The target is a glutaredoxin domain-containing protein from Acidobacteriota, and the sequence used may represent one domain of it. Its binding site is formed mainly by loops and helices, and the binder is an antibody Fv.

Target sequence: MSADEREPTTRRSDATERVPVTLYVVPGCPLCAQARAWLKQHRVSYVERDVANDFGALRTMYRLTRQPLVPVFERAGRALVRPSAQELTEFLL

Starting Fv: VH: QVQLLESGGGLVQPGRSLRLSCAASGFTFSDQYMHWVRQPPGKGLEWVSGSSGSGSTTVYADSVKGRFTISRDSAKNSLHLQMNSLRVEDTALYYCAKDGFGDGFGGAGFPFFDIWGQGTMVTVSS VL: AIRMTQSPSSLSASVGDRVTITCRASQSISEKLNWYQQKPGKAPNLLIYAADLLMSGVPSRFSGSGSGTDFTLTISSLQPEDFATYYCQQGKSTPATFGGGTKVEIK

Predicted complex (target, then binder):
């Protein structure tokens, strides 16, 4: 099979693949539940941080977005607040 | 522009009922934890009640528990406060307020109020 | 319920002054302390949440500090539009409770 000896895909780096996605949430949030479902559906690994009960998470989210609104998706210091599915695809896939 | 507009206040006798409404514009109401906060004339602020966006979680101050009922009408994009068995001590300007996180139990677990209406006055007097 | 004690209840200050308002909780609230400004005839306006996080559009002359039981709101250089009543509010436990307010008046 010689077809795959070409250049690896030029659209991805190994460093980006290994950086976990952080999902900033509050408990019982319906939009946060939708965010989890999207991540699981697309097999994106992630960790959750509860900004209502973890002040360090709230301060980190504030530095990234300057607003308290959840959910927030973060990877490698870039963050999206309540993104559309198109924005998430572009950001994480 | 996000705006909140309260209505339904008035002068009533003790023991009577009133129903307050809060109309929201500029955001989807079902995505927002919402609160009622009151201010008696010349006095400070007192939190009254809160409701999650779905309405599945509701909380009340002890002073109003059993007499007041918070509810939502997603079709009309409005929040309501049914106030029964009113007392003179319920006299206040009643504000509708948006939780800063938007929605979820964070609003119950760490409330802060980022957008307020201008209030509707309730006077309970003989 | 957690009691919030503000001091002073009122103060007089001149434009350009540094103003400090304190708020004490009857028990630890960690960082769950918020600050509001209220002008006569108007609704409260959120300035600071979680002790020291400024809301968007709030001038940088406003700052908050503290953790646990003792909190401070500082206005570094008082402006004419800052003459108002200021309230702290704890969000640690239900019911949410407010301090009694601090009226800042022009000297």
């Amino acid at each position: 099979m010689s077809a795959d000896e070409r250049e690896p895909t030029t659209r991805r780096s190994d460093a980006t693949e290994r950086v976990p996605v952080t999902l900033y949430v509050v408990p019982g949030c319906p939009l946060c539940a939708q965010a989890r479902a999207w991540l699981k559906q697309h097999r994106v690994s992630y960790v959750e941080r509860d900004v209502a009960n973890d002040f360090g998470a709230l301060r980190t989210m504030y530095r990234l977005t300057r607003q308290p609104l959840v959910p927030v998706f973060e990877r490698a210091g870039r963050a999206l607040v309540r993104p559309s599915a198109q924005e998430l695809t572009e950001f994480l896939l | 522009q996000v705006q909140l507009l309260e209505s339904g206040g008035g002068l009533v006798q003790p023991g009577r009922s009133l129903r307050l409404s809060c109309a929201a514009s500029g955001f989807t109401f079902s995505d927002q934890y919402m609160h009622w906060v009151r201010q008696p004339p010349g006095k400070g602020l007192e939190w009254v009640s809160g409701s999650s966006g779905s309405g599945s979680t509701t909380v009340y101050a002890d002073s109003v528990k059993g007499r007041f009922t918070i509810s939502r009408d997603s079709a009309k994009n409005s929040l309501h406060l049914q106030m029964n068995s009113l007392r003179v001590e319920d006299t206040a300007l009643y504000y509708c307020a948006k939780d800063g996180f938007g929605d979820g139990f964070g609003g119950a677990g760490f409330p802060f109020f980022d957008i307020w209406g201008q209030g509707t006055m309730v006077t309970v007097s003989s | 319920a957690i009691r919030m004690t503000q001091s002073p209840s009122s103060l007089s200050a001149s434009v350009g002054d540094r103003v400090t308002i304190t708020c004490r909780a009857s028990q630890s609230i960690s960082e769950k302390l918020n600050w509001y400004q209220q002008k006569p005839g108007k609704a409260p306006n959120l300035l600071i949440y979680a002790a020291d996080l400024l809301m968007s559009g709030v001038p940088s002359r406003f700052s908050g500090s503290g953790s646990g039981t003792d909190f401070t709101l500082t206005i570094s250089s008082l402006q004419p539009e800052d003459f108002a009543t200021y309230y702290c509010q704890q969000g640690k436990s239900t019911p949410a409770t407010f301090g009694g307010g601090t009226k800042v008046e022009i000297k």

Numbering runs sequentially along each chain and follows no antibody scheme. At the outset, heavy-chain CDR-H3 lies against the target loops around P27, A52 and P68, while the light chain covers the target's helical F55, L58, R59 and Y62. All structures and binding outcomes are computational estimates, and none has been measured. Each mutant is compared with the parent sequence, the best design so far, and its substitutions are carried forward only where stated.

The first mutant, heavy-chain F112I, replaces a CDR-H3 ring that rests on target P68. If this substitution is made, the parent sequence is predicted to remain the better binder. Isoleucine makes no stable target contact, probably because it lacks the ring's reach in this setting.

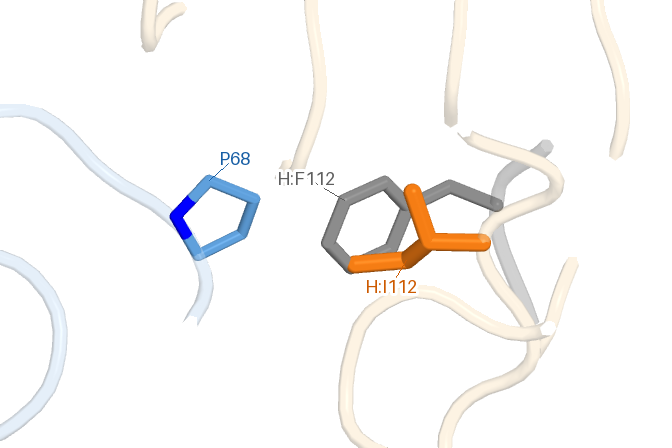
Heavy-chain F112I is shown beside target P68, with the old side chain gray, the new one orange and the target blue. These views use one predicted model apiece and draw its polar contacts as dashes; the text counts only contacts that most of the models share.

Heavy-chain G102F and F105P are combined with light-chain E31D. Heavy-chain G102 grazes target L69 and R82, heavy-chain F105 lies on target P27 and G28 with a backbone hydrogen bond to P27, and light-chain E31 contacts target F55. Versus the parent sequence, this mutant is predicted to be much the weaker binder. No reliable pose emerges. Proline lacks an amide hydrogen and restricts the backbone, which could disturb CDR-H3, but its effect is not isolated.

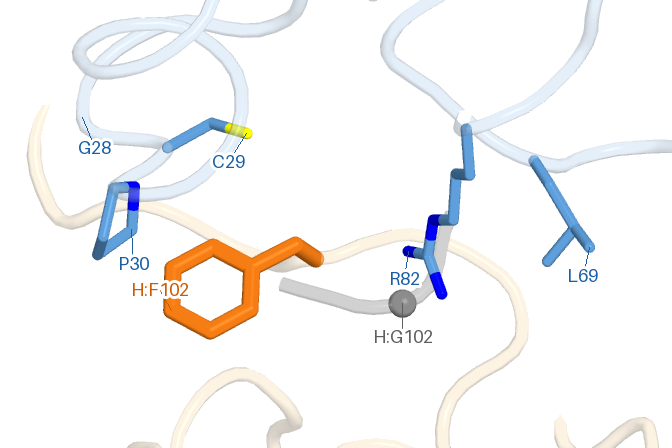
Heavy-chain G102F is shown with target G28, C29, P30, L69 and R82.

Heavy-chain G100F and G102I enlarge glycines that skim target P68 and L69, and L69 and R82, respectively, while light-chain Y49E replaces a framework ring lying against target Y62 and P68. Carrying these substitutions, the Fv is expected to bind far more weakly than the parent sequence. Its placement is uncertain; crowding of the loop and a charge in place of an aromatic contact are both plausible causes.

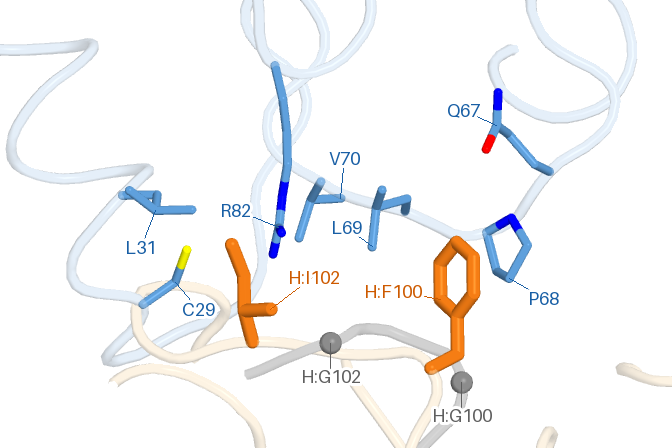
Heavy-chain G100F and G102I are overlaid on the parent pose near target P68, L69, V70 and R82.

Another mutant joins heavy-chain D31M and D103F to light-chain A50V. Heavy-chain D31 contacts target L31, heavy-chain D103 brushes target V26, C29, P30 and R82, and light-chain A50 sits on target F55. In the model, this mutant appears to bind far less strongly than the parent sequence. The methionine adds target P30, the phenylalanine settles against target V26, C29 and P30, and the valine adds target L58. These fuller contacts do not explain the loss.

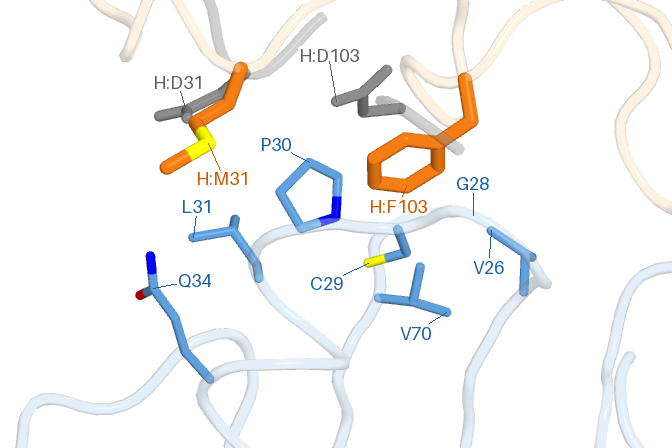
Heavy-chain D103F and D31M are shown with target V26, C29, P30 and L31.

Heavy-chain G106D alters a glycine in marginal contact with target V26, P27 and A52. It comes with light-chain Y49H, at the contact with target Y62 and P68, and light-chain A50G, at target F55. With these in place, predicted binding falls sharply. There is no dependable pose, though reduced nonpolar surface on the light chain may contribute.

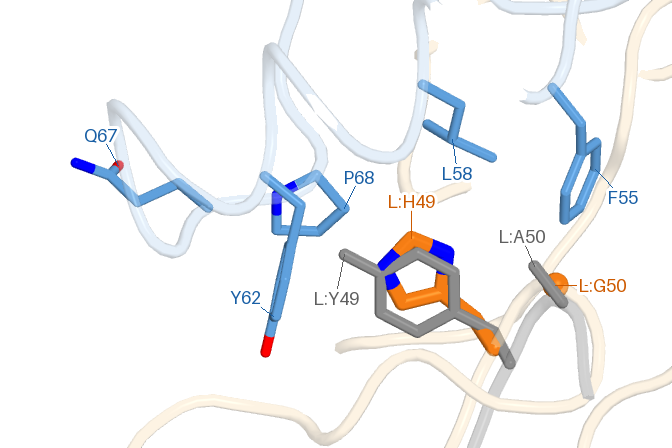
Light-chain Y49H and A50G are shown with target F55, L58, Y62 and P68.

Heavy-chain G100F, beside target P68 and L69, is next tested with heavy-chain F110H and light-chain D52S. Heavy-chain F110 lightly touches target A52 and L58, and light-chain D52 forms a salt bridge with target R59. If these substitutions go ahead, the parent sequence is expected to be the better binder by far. The complex cannot be modelled with confidence. Serine cannot keep the salt bridge, but either heavy-chain change could matter as much.

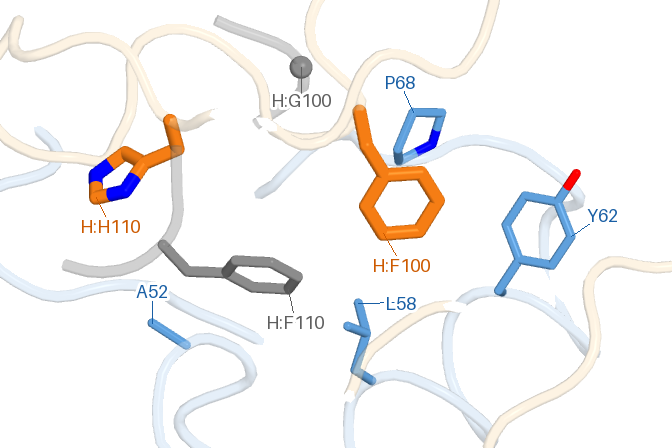
Heavy-chain G100F and F110H are shown with target A52, L58, Y62 and P68.

Heavy-chain D103G removes the carboxylate near target V26, C29, P30 and R82, while light-chain E31K and D52E alter the partners of target F55 and R59, respectively. Versus the parent sequence, this mutant is predicted to be the stronger binder, and all three substitutions are carried forward. The glycine only grazes target V26 and C29, the lysine still lies on target F55, and the glutamate keeps the salt bridge while also reaching F55. The longer acid may fit the helix better, and CDR-H3 may benefit from shedding a charge beside nonpolar residues, but the contributions cannot be separated.

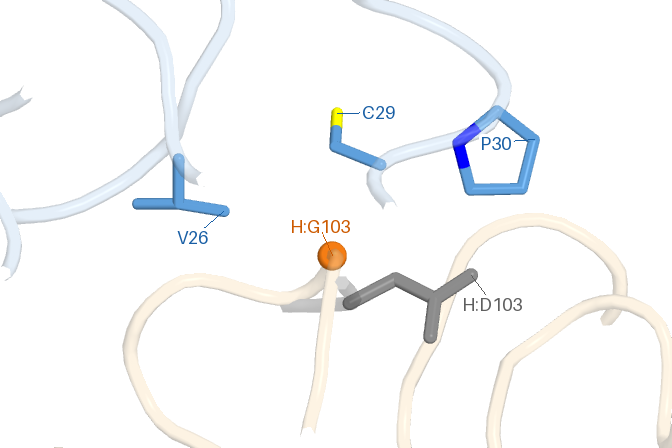
Heavy-chain D103G is shown with target V26, C29 and P30.

Heavy-chain F112I is then made in the new parent sequence, where the ring still rests on target P68. Carrying it, the Fv is computed to be a stronger binder than its parent, and the substitution is kept. Isoleucine scarcely reaches P68, but heavy-chain F101 gains a backbone hydrogen bond to that residue while losing contact with target A52. Heavy-chain Y33 gains a hydrogen bond to the target G28 backbone, and heavy-chain K98 approaches the like-charged target R82. The smaller side chain may let the altered loop reseat, which would explain why the same substitution fares differently in the two backgrounds.

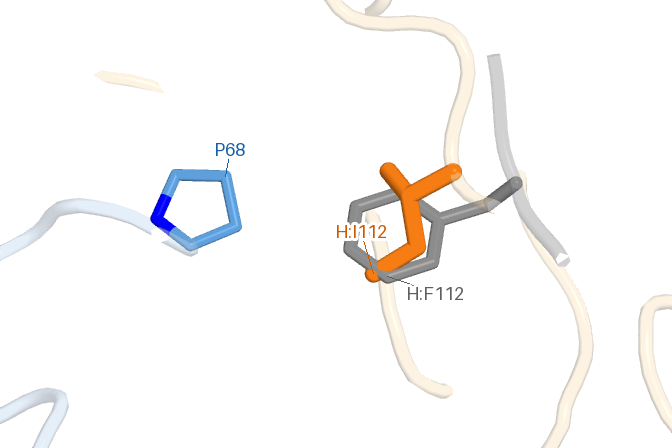
Heavy-chain F112I is shown with target P68.

Light-chain A50D changes the CDR-L2 alanine that sits on target F55. The modelled mutant appears to bind far less strongly than the parent sequence. It has no reliable pose, and the likely cause is the cost of burying a carboxylate against a hydrophobic helix face.

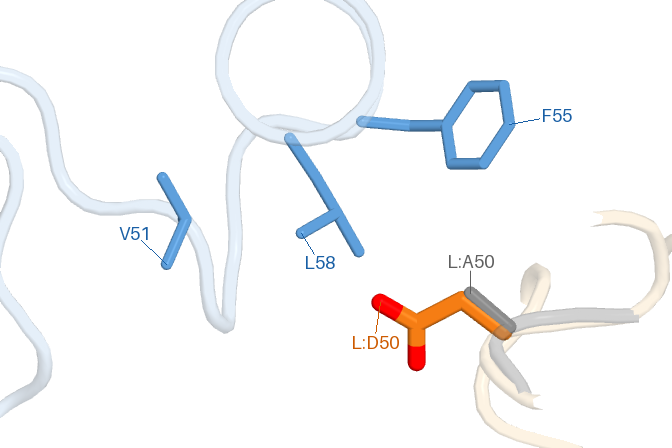
Light-chain A50D is overlaid on the parent pose beside target V51, F55 and L58.

Heavy-chain F110S and I112H are made with light-chain Y49F. The original residues respectively contact target A52, graze target P68, and lie against target Y62 and P68. With all three in place, computed binding drops steeply. Serine loses its hold on the target, whereas histidine meets P68, phenylalanine keeps the tyrosine's partners, and light-chain L53 adds target F55 and R59. The hydrogen bonds from heavy-chain Y33 and F101 disappear, as does the approach of heavy-chain K98 to target R82, suggesting a shift that the added packing cannot offset.

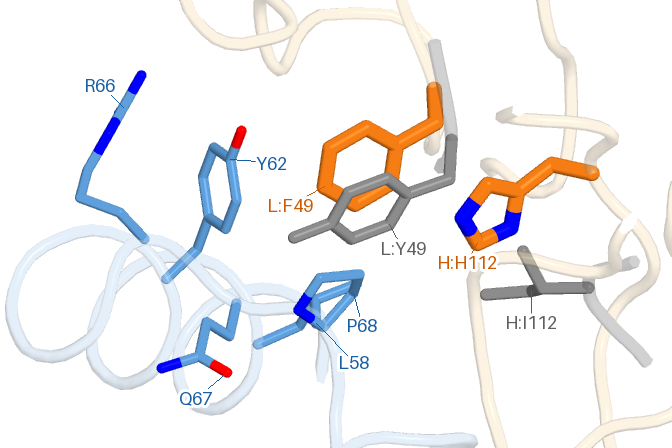
Light-chain Y49F and heavy-chain I112H are shown with target L58, Y62 and P68.

Heavy-chain G100F and D114T accompany the light-chain reversion K31E. In this parent, the heavy-chain G100 backbone hydrogen-bonds to target R82, heavy-chain D114 skims target L69, and light-chain K31 contacts target F55. If these changes are made, the parent sequence is predicted to bind far better. No trustworthy pose is available to show which is responsible.

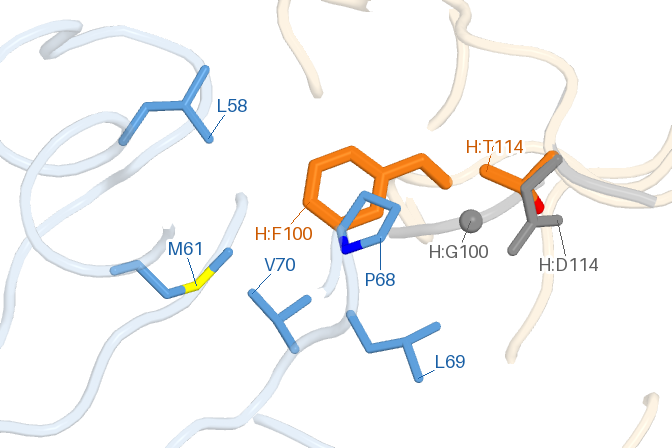
Heavy-chain G100F and D114T are shown with target M61, P68, L69 and V70.

Heavy-chain G100F, at the same bond to target R82, is also combined with heavy-chain A108G and light-chain L53I. The alanine rests on target P27 and hydrogen-bonds through its backbone to target N53, while the leucine covers target L58 and Y62. Versus the parent sequence, this mutant is expected to be much weaker. Its pose is unresolved, as in every mutant containing G100F, which casts suspicion on that substitution without isolating it.

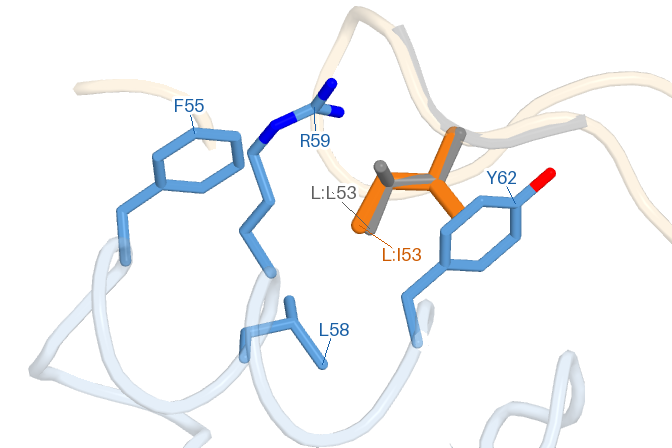
Light-chain L53I is overlaid on the parent pose with target F55, L58, R59 and Y62.

Heavy-chain A108H changes only the alanine that meets target P27 and N53. Carrying it, the Fv is predicted to be a weaker binder than the parent sequence. Histidine preserves both interactions and adds none, so the contacts leave the decline unexplained.

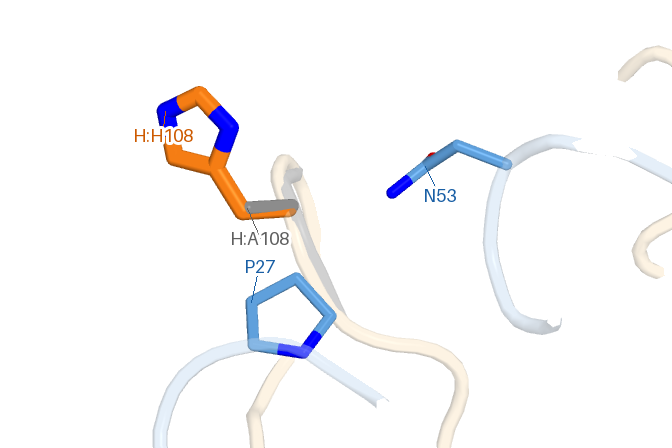
Heavy-chain A108H is shown with target P27 and N53.

Heavy-chain G100L changes only the glycine bonded to target R82. By the computed estimate, this mutant binds far less strongly than the parent sequence. Leucine contacts target P68 and light-chain Y49 adds target L58, but the bond to R82 is lost, along with the heavy-chain Y33 and F101 hydrogen bonds and the proximity of heavy-chain K98 to R82. A bulky side chain here probably displaces the loop, consistent with the phenylalanine mutants.

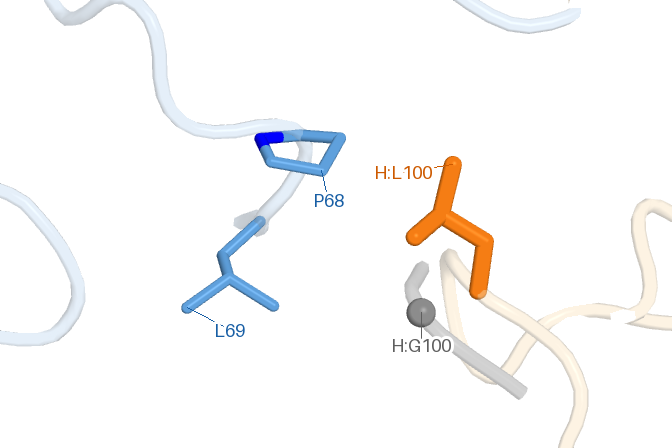
Heavy-chain G100L is shown with target P68 and L69.

Heavy-chain A108R, at the contact with target P27 and N53, is combined with heavy-chain F29L and P111I, where neither original residue has a stable target contact. With these in place, predicted binding rises, and all three are kept. Arginine retains the alanine's interactions and adds a salt bridge to target D50, while heavy-chain F101 exchanges target L58 for M61 and L69. The salt bridge is a plausible source of the gain, although the other two substitutions, still without stable contacts, could act through loop shape.

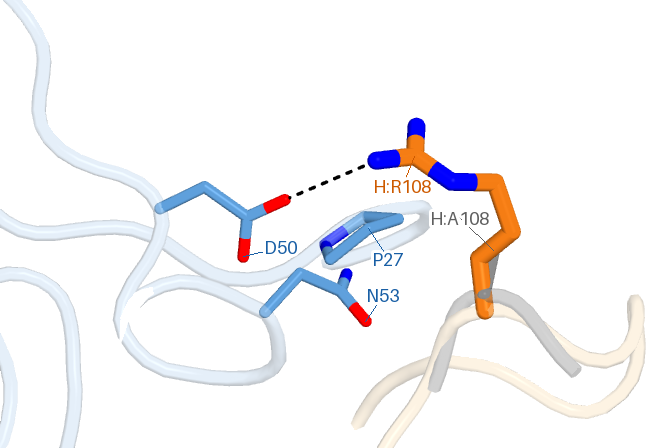
Heavy-chain A108R is shown with target P27, D50 and N53.

This mutant is the best design overall, with a confidently modelled interface and far better predicted binding than the starting Fv. It carries heavy-chain F29L, D103G, A108R, P111I and F112I, and light-chain E31K and D52E.

Final Fv: VH: QVQLLESGGGLVQPGRSLRLSCAASGFTLSDQYMHWVRQPPGKGLEWVSGSSGSGSTTVYADSVKGRFTISRDSAKNSLHLQMNSLRVEDTALYYCAKDGFGGGFGGRGFIIFDIWGQGTMVTVSS VL: AIRMTQSPSSLSASVGDRVTITCRASQSISKKLNWYQQKPGKAPNLLIYAAELLMSGVPSRFSGSGSGTDFTLTISSLQPEDFATYYCQQGKSTPATFGGGTKVEIK

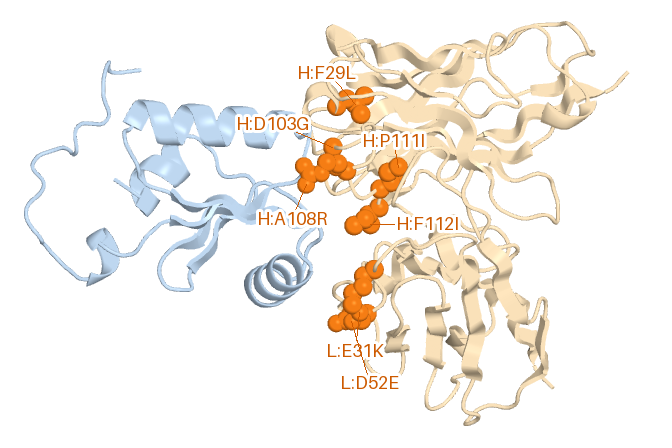
The final complex is shown with the target pale blue, the binder pale orange and the side chains that differ from the start as orange spheres.

Against this target, the predictions favor a CDR-H3 that combines close backbone contact with an aromatic anchor. Heavy-chain F101, never varied, sits among target V26, V51, M61, P68, L69 and V70, while heavy-chain G100, G104 and, from CDR-H1, Y33 hydrogen-bond to target R82, P27 and G28, respectively. The favored heavy chain also has glycine at 103, arginine at 108 to reach target D50, and phenylalanine at 110 on target A52. Isoleucine at heavy-chain 112 helps only once the surrounding sequence has changed. On the light chain, the predictions favor aromatic Y49, small nonpolar A50 and aliphatic L53 over target F55, L58, Y62 and P68, flanked by light-chain K31 and K32 on target F55 and by E52 paired with target R59. Several of these preferences rest on combined substitutions or on modelled contacts alone. The clearest things to avoid are bulk at heavy-chain 100, an acid at light-chain 50 and histidine at heavy-chain 108, along with extra packing gained at the expense of the heavy chain's hydrogen bonds.